Designing a minibinder against a universal stress protein

The surface that this binder covers on its target, a universal stress protein from Actinomycetes, combines a strand with backbone groups free for pairing, a neighboring helix and several loops. Nonpolar side chains from the strand and helix form a patch with polar residues around its rim.

The target sequence is: MTEPSETSSDPVSDPTSDPTSGTATDPTSGTARGRIVVGVDGSESSKQALRWAARLAATDGSRIEAVTAWDYPPSFNAPVDVDWRPDVDAETVLTETLDEVFGADRPEGLEPVVVHGPARTELIEASRGASLLVVGSRGHGGFAGLLLGSVSSACSEHAHCPVLVLHDHD

The starting binder, 72 residues long, is: HPRNYVFSFDNVTFVVNKGFRFIFDDGSADELFKELMEEREKYAENKGDDDEDIIFALITEFLSHRKFYEDN

Computed backbone of the complex, before any changes:
Amino acid sequence: MTEPSETSSDPVSDPTSDPTSGTATDPTSGTARGRIVVGVDGSESSKQALRWAARLAATDGSRIEAVTAWDYPPSFNAPVDVDWRPDVDAETVLTETLDEVFGADRPEGLEPVVVHGPARTELIEASRGASLLVVGSRGHGGFAGLLLGSVSSACSEHAHCPVLVLHDHD
Amino acid sequence: HPRNYVFSFDNVTFVVNKGFRFIFDDGSADELFKELMEEREKYAENKGDDDEDIIFALITEFLSHRKFYEDN
Repeated sequence: MTEPSETSSDPVSDPTSDPTSGTATDPTSGTARGRIVVGVDGSESSKQALRWAARLAATDGSRIEAVTAWDYPPSFNAPVDVDWRPDVDAETVLTETLDEVFGADRPEGLEPVVVHGPARTELIEASRGASLLVVGSRGHGGFAGLLLGSVSSACSEHAHCPVLVLHDHD
Repeated sequence: HPRNYVFSFDNVTFVVNKGFRFIFDDGSADELFKELMEEREKYAENKGDDDEDIIFALITEFLSHRKFYEDN
């Protein structure tokens, strides 16, 4: 019913009014909370994605899964550095980005995830069962500035949950 | 018929795509977005135009309705 039941100017104080009667905390062992997936590549727009995800997660108690995907570049012209560890580089990017955005105040329960594969594929798969996927508009792509990068475009079209895209215009 | 809802404000774009299983199939999502967009316009004129807070409220409200329909 949409009638104004309390009729004051602020009847649906949603954050706390009835979180215990209508929230997802009762029926599960910690899987009732939403999961917000964030794509992180160290860019300024991915840092904004983390800030937005943290603000949204604080509202409903969702947990954040911060995902950095890595893959080998085409290796034909690059020196083959047998000691090169792109997985370690990706872990460093993720750790440093989380430290830069949050410092000591990392959201409770945030799960850092490093995964091998194309970023668009891995983020779309991570969106299964998530409440929200948050990505930056330009992991790379430099032209125009107003166009989505290939990752954010693919996520917007194919993710299995809503997508929030942060553009780095300013 | 797939329904994608796209809201773009300055540096933020919010997309609800067709793969979202709990999407309001009966058209109520269209009504909700229309009402929220009308409220956003009113608040922007009155509050000096803080678009980030307005779009944050829109996203939060949409996700709140999603949980309600999923739990029913």

All structures and binding outcomes here are computational estimates, and none has been measured.

In the starting model, binder Asn11, Thr13 and Val15 form backbone hydrogen bonds with target His167, Val165 and Val163, laying the binder's second strand alongside the target's strand. The binder's second helix covers target Trp52, Arg55 and Leu56. Each candidate is made from the reference, the best design so far, and is compared with it. Its edits carry forward only if it becomes the new reference.

The first candidate carries N11G and F56Q, which are predicted to be strongly detrimental to binding relative to the starting design. Binder Asn11 had paired with target His167, while Phe56, on the second helix, lay against target Trp52, Arg55 and Leu56. The candidate cannot be placed reliably, so its contacts are unknown. Glycine may loosen the loop, and polar glutamine is probably a poor substitute for a ring on this patch.

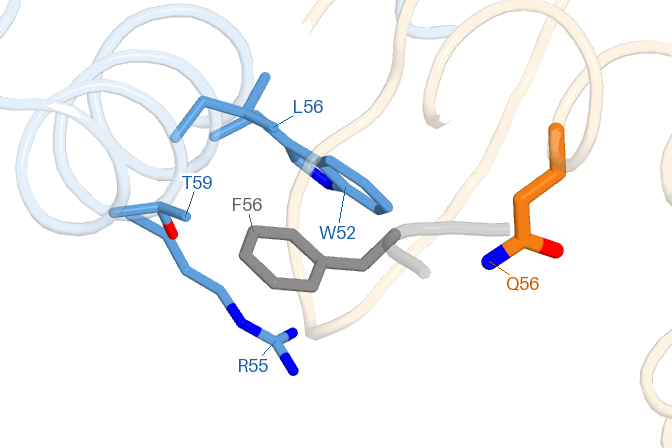
F56Q is overlaid on the reference pose beside target Trp52, Arg55 and Leu56, with the old side chain gray, the new one orange and target residues blue. In every panel, a dashed line is a polar contact in that particular model; only those that persist from model to model count as bonds in the text.

For T13E with N17P, the computed effect on binding is essentially nil. On the binder's strand, Glu13 keeps threonine's hydrogen bonds to target Val165 and His167. Pro17 gives up a hydrogen bond to the backbone of target Ala159 and rests against Cys161 and Pro162. The binder shifts and its Ile59 loses its packing, so gains and losses may cancel.

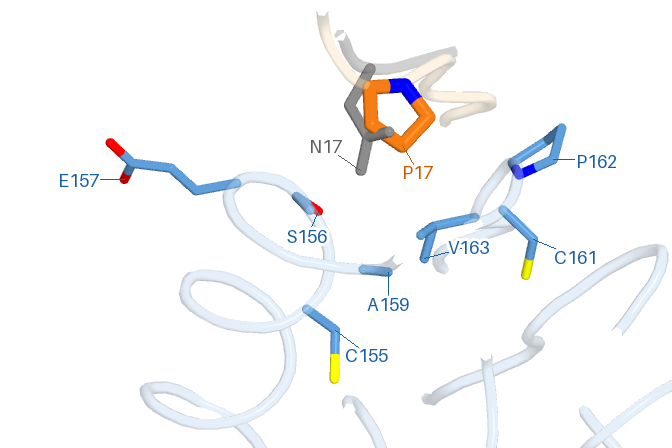
N17P is shown with target Ala159, Cys161 and Pro162.

Put simply, D25A with R66Y is expected to leave the binder sticking about as tightly as before. Binder loop position 25 makes no lasting contact in either form. At loop position 66, arginine's contact with target Ser131 gives way to tyrosine's with Pro162, apparently an even exchange in this setting.

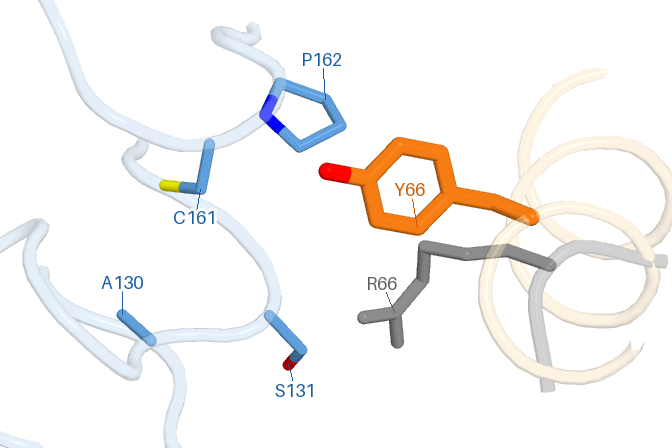
R66Y is shown with target Ser131 and Pro162.

With T13S and I59S in place, the binder is predicted to underperform the reference. Binder Thr13 had bonded to target Val165 and His167, and the helix residue Ile59 had touched target Leu56 and Leu164. No dependable arrangement emerges for the candidate. Serine could keep the backbone pairing at 13, as glutamate did, so the loss of nonpolar bulk at 59 is a plausible cause.

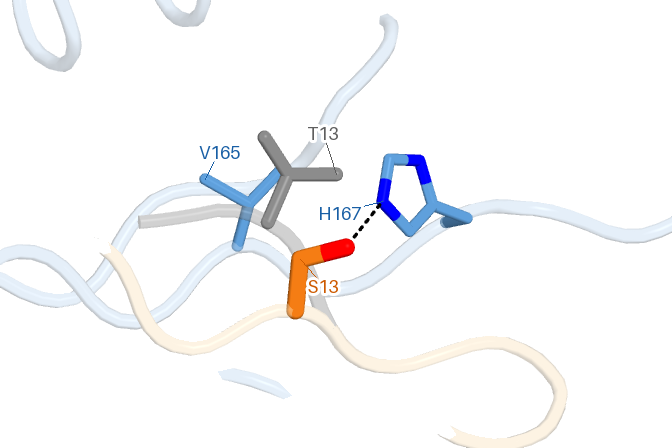
T13S is shown with target Val165 and His167.

V16F and F56D together are likely, by the prediction, to be very harmful to binding. Binder Val16, on the strand, only grazed target Pro162, whereas Phe56 sat against the target helix. The new complex is too uncertain to inspect. Aspartate would put a charge beside target Trp52 and Leu56, although added bulk at 16 could also contribute.

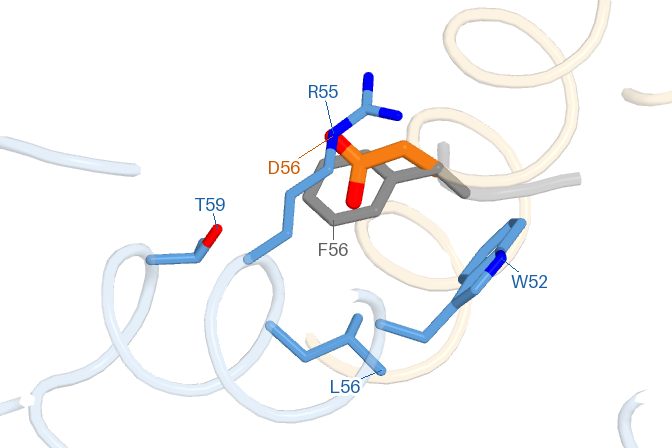
F56D is overlaid on the reference pose beside target Trp52, Arg55 and Leu56.

For F14M with K67R, the predicted effect on binding is highly favorable. On the strand, binder Phe14 touched target Pro162 and Leu164, and Met14 keeps only Leu164. Loop position 67 holds no stable contact before or after. As the binder shifts, its Leu63 reaches target Pro162, and its Asn11 and Arg66 gain hydrogen bonds to the backbones of target His167 and Ser131, though contacts with target Ala159 and Leu56 lapse. Flexible methionine may allow a better overall fit, but neither edit is tested alone. This candidate becomes the reference.

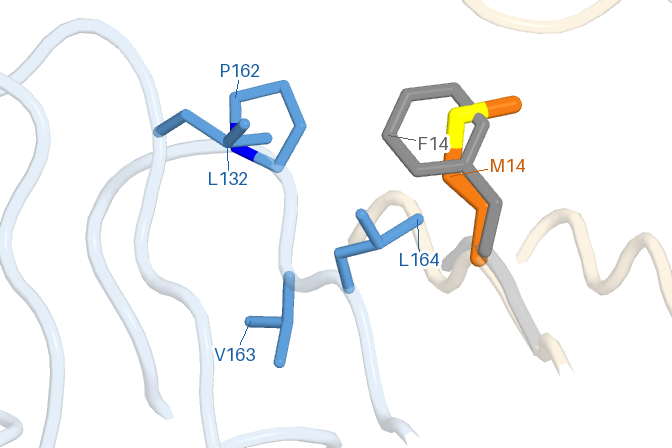
F14M is shown with target Pro162 and Leu164.

In plain terms, M14E with F68T is expected to make the binder stick far less tightly. Binder Glu14 loses methionine's contact with target Leu164, and in the loop near the binder's end, Thr68 loses phenylalanine's light touch on target Ala130 and Ser131. The binder adopts a different pose, perhaps because a carboxylate is costly to bury beside leucine.

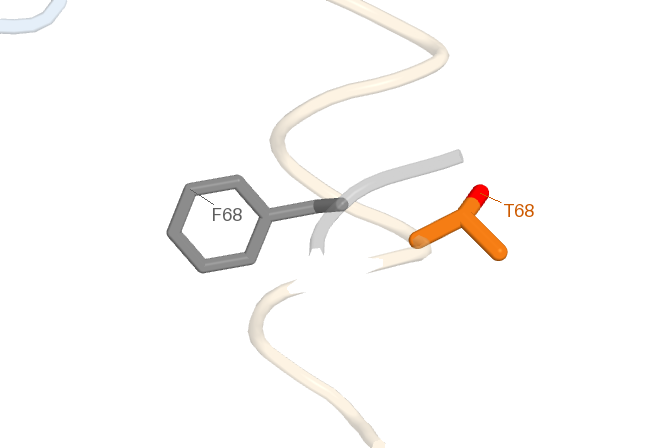
F68T is shown with the old binder overlaid on the new pose and no target residue near enough to draw.

Carrying F56R and D71Q, the modelled binder falls far short of the reference. Binder Phe56 had covered target Trp52, Arg55, Leu56 and Thr59, while the loop residue Asp71 had no regular partner. The candidate's placement is unresolved, but arginine would remove the ring and bring a positive charge near target Arg55. Neutral polar, acidic and basic replacements at 56 have each accompanied a large loss, which suggests a need for nonpolar packing.

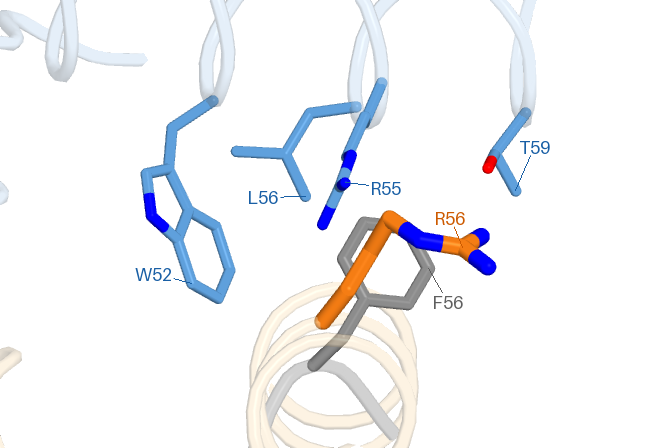
F56R is shown with target Trp52, Arg55, Leu56 and Thr59.

N17D with R66Q is predicted to be detrimental to binding. In the reference, binder Asn17 bonds to the backbone of target Glu157. Asp17 does not, possibly because its side chain cannot donate a hydrogen bond. Binder Gln66 keeps arginine's interactions with target Ser131 and adds Pro162, but the pose moves and binder Asn11 loses part of its hold on target His167. Since proline was tolerated at 17 earlier, the missing bond there may not be the whole explanation.

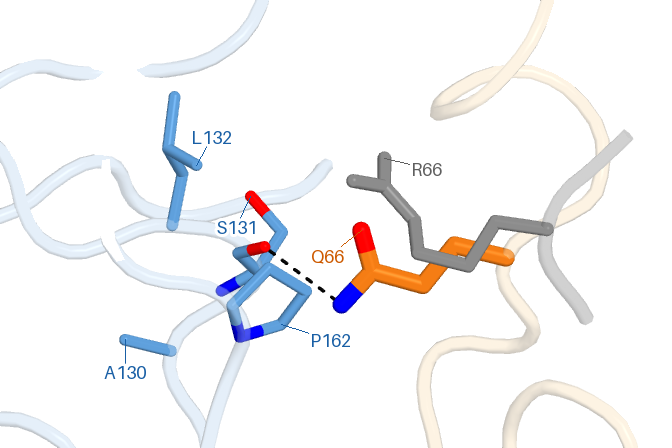
R66Q is shown with target Ser131 and Pro162.

For R66E with D71S, the computed effect on binding is strongly unfavorable. Binder Glu66 loses both the hydrogen bond and the packing at target Ser131, while position 71 remains unengaged. Binder Tyr69 replaces Leu63 against target Pro162. A carboxylate probably suits neither the backbone carbonyls nor the nonpolar groups of this site.

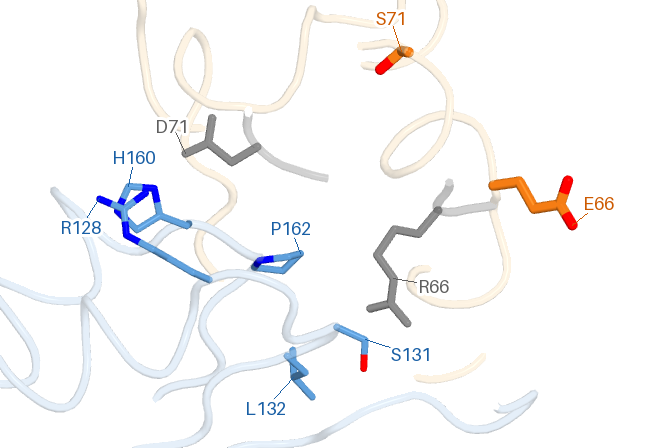
R66E and D71S are shown with target Ser131, Leu132 and Pro162.

Simply stated, L63F with F68L gives a much weaker predicted grip on the target. On the second helix, binder Leu63 spanned target Leu132 and Pro162, but Phe63 reaches only Leu132. Binder Leu68 loses the faint contact with target Ala130 and Ser131. Both edits keep a nonpolar side chain, so shape seems to matter, and the shifted binder's new contacts elsewhere do not compensate.

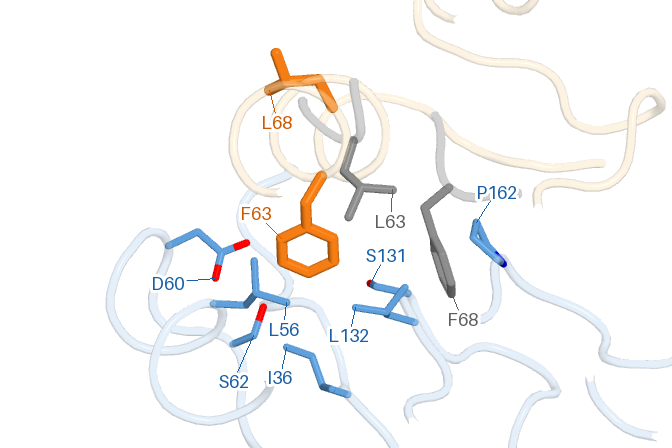
L63F and F68L are shown with target Ser131, Leu132 and Pro162.

With F20R and F22L in place, the binder appears in the model to match the reference. The binder loop residue Phe20 lay against target His160 and Cys161, and Arg20 both touches and hydrogen-bonds to His160. Binder Leu22 loses contact with target Pro162, while binder Glu52 gains a hydrogen bond to target Trp52. The polar gains may offset the lost packing.

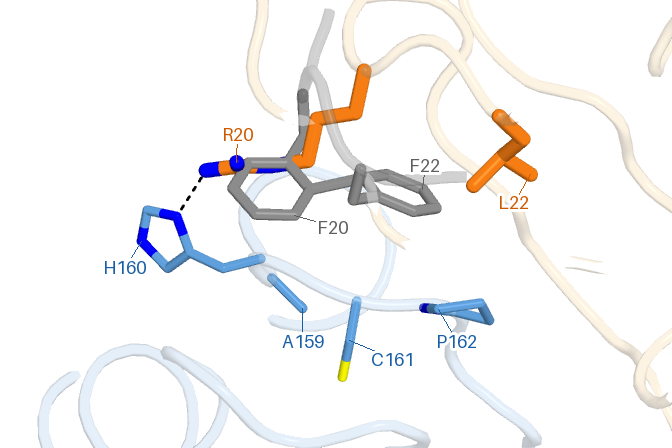
F20R and F22L are shown with target His160, Cys161 and Pro162.

I23V with E52A is expected to be severely detrimental to binding. Binder Ile23, in a loop, had no persistent contact, whereas Glu52, on the second helix, leaned on target Trp52. There is no trustworthy pose to examine. Alanine may be too short to cover the tryptophan ring, though an effect of Val23 on the binder's fold cannot be excluded.

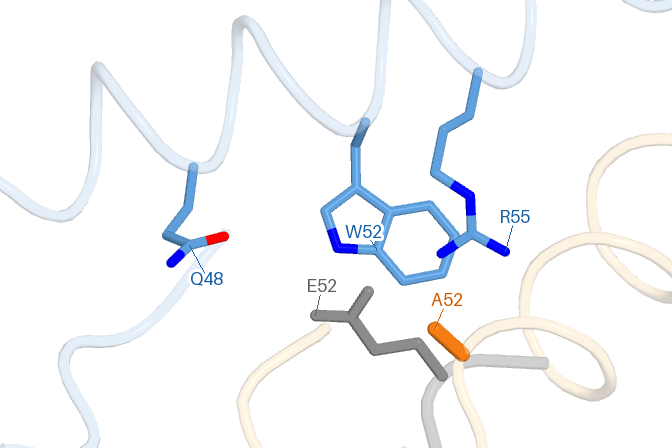
E52A is shown with target Gln48, Trp52 and Arg55.

For G27F with R66Y, the predicted effect on binding is favorable. Binder position 27, on the first helix, does not engage the target in either form. Binder Tyr66 gives up arginine's hydrogen bond but spreads across target Ser131, Cys161 and Pro162 as the pose adjusts. R66Y was neutral when paired with D25A, so any benefit from the ring may depend on the edits since adopted, or Phe27 may help indirectly. This candidate becomes the reference.

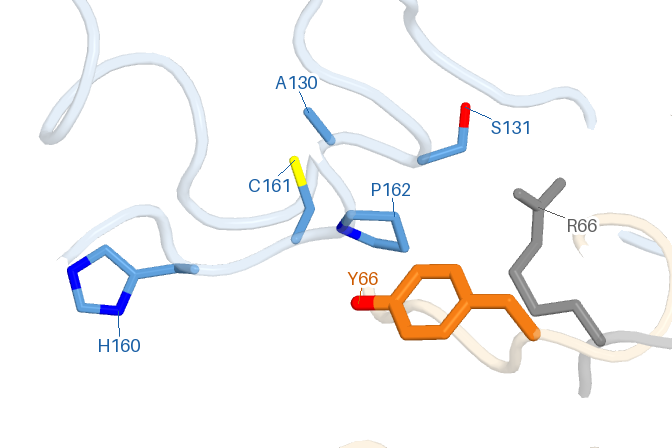
R66Y is shown with target Ser131, Cys161 and Pro162, the old binder overlaid on the new pose.

In short, S64R with F68Y is predicted to make the binder hold much less tightly. In the current reference, binder Phe68 nestles among target Ala32, Gly34, Ala130 and Ser131, and Tyr68 keeps none of these contacts. Its hydroxyl may not fit among such small residues. Binder helix position 64 has no settled contact before or after, but arginine there could contribute to the accompanying shift.

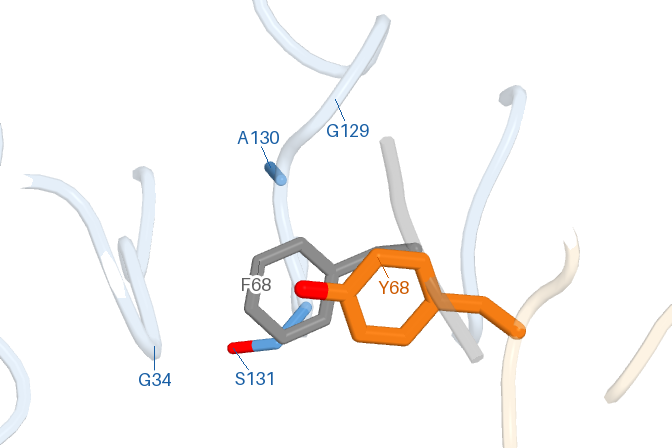
F68Y is shown with target Gly34, Ala130 and Ser131, the old binder overlaid on the new pose.

With P2D and Y66E in place, the binder is computed to underperform the reference by a wide margin. Binder loop position 2 stays out of the interface, while Glu66 loses all of tyrosine's packing. The binder moves, and its Val16 and Leu63 also leave target Pro162. This repeats the earlier result with glutamate and supports the inference that position 66 tolerates negative charge poorly.

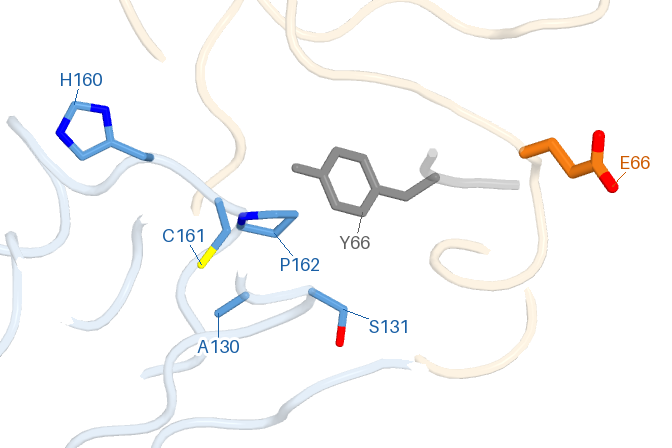
Y66E is shown with target Ser131, Cys161 and Pro162.

The best design overall carries F14M, G27F, R66Y and K67R. Its interface is modelled with confidence, and it is predicted to bind far better than the starting binder. Its sequence is: HPRNYVFSFDNVTMVVNKGFRFIFDDFSADELFKELMEEREKYAENKGDDDEDIIFALITEFLSHYRFYEDN

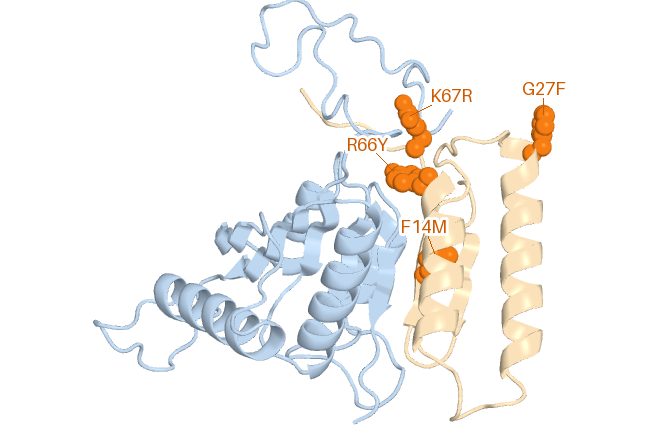
The whole final complex is shown with the target pale blue, the binder pale orange and the side chains that differ from the start as orange spheres.

The predictions favor a binder that pairs its backbone at positions 11, 13 and 15 with target His167, Val165 and Val163, then covers the adjoining surface with well-fitted, mostly nonpolar side chains. On the binder's strand, that means flexible Met14 against target Leu164. On its helix, it means Glu52 and aromatic Phe56 against target Trp52, Ile59 against Leu164, and Leu63 across Leu132 and Pro162. In the following loop, the preferred binder residues are Tyr66 beside target Pro162 and Phe68 among the small residues around target Ala130. Binder positions 13, 17 and 20 appear to allow some variety. Because the edits come in pairs, individual preferences remain inferences, but the predictions argue against polar or charged residues at 56, glutamate at 14 or 66, small side chains at 52 or 59, and changes of shape at 63 or 68.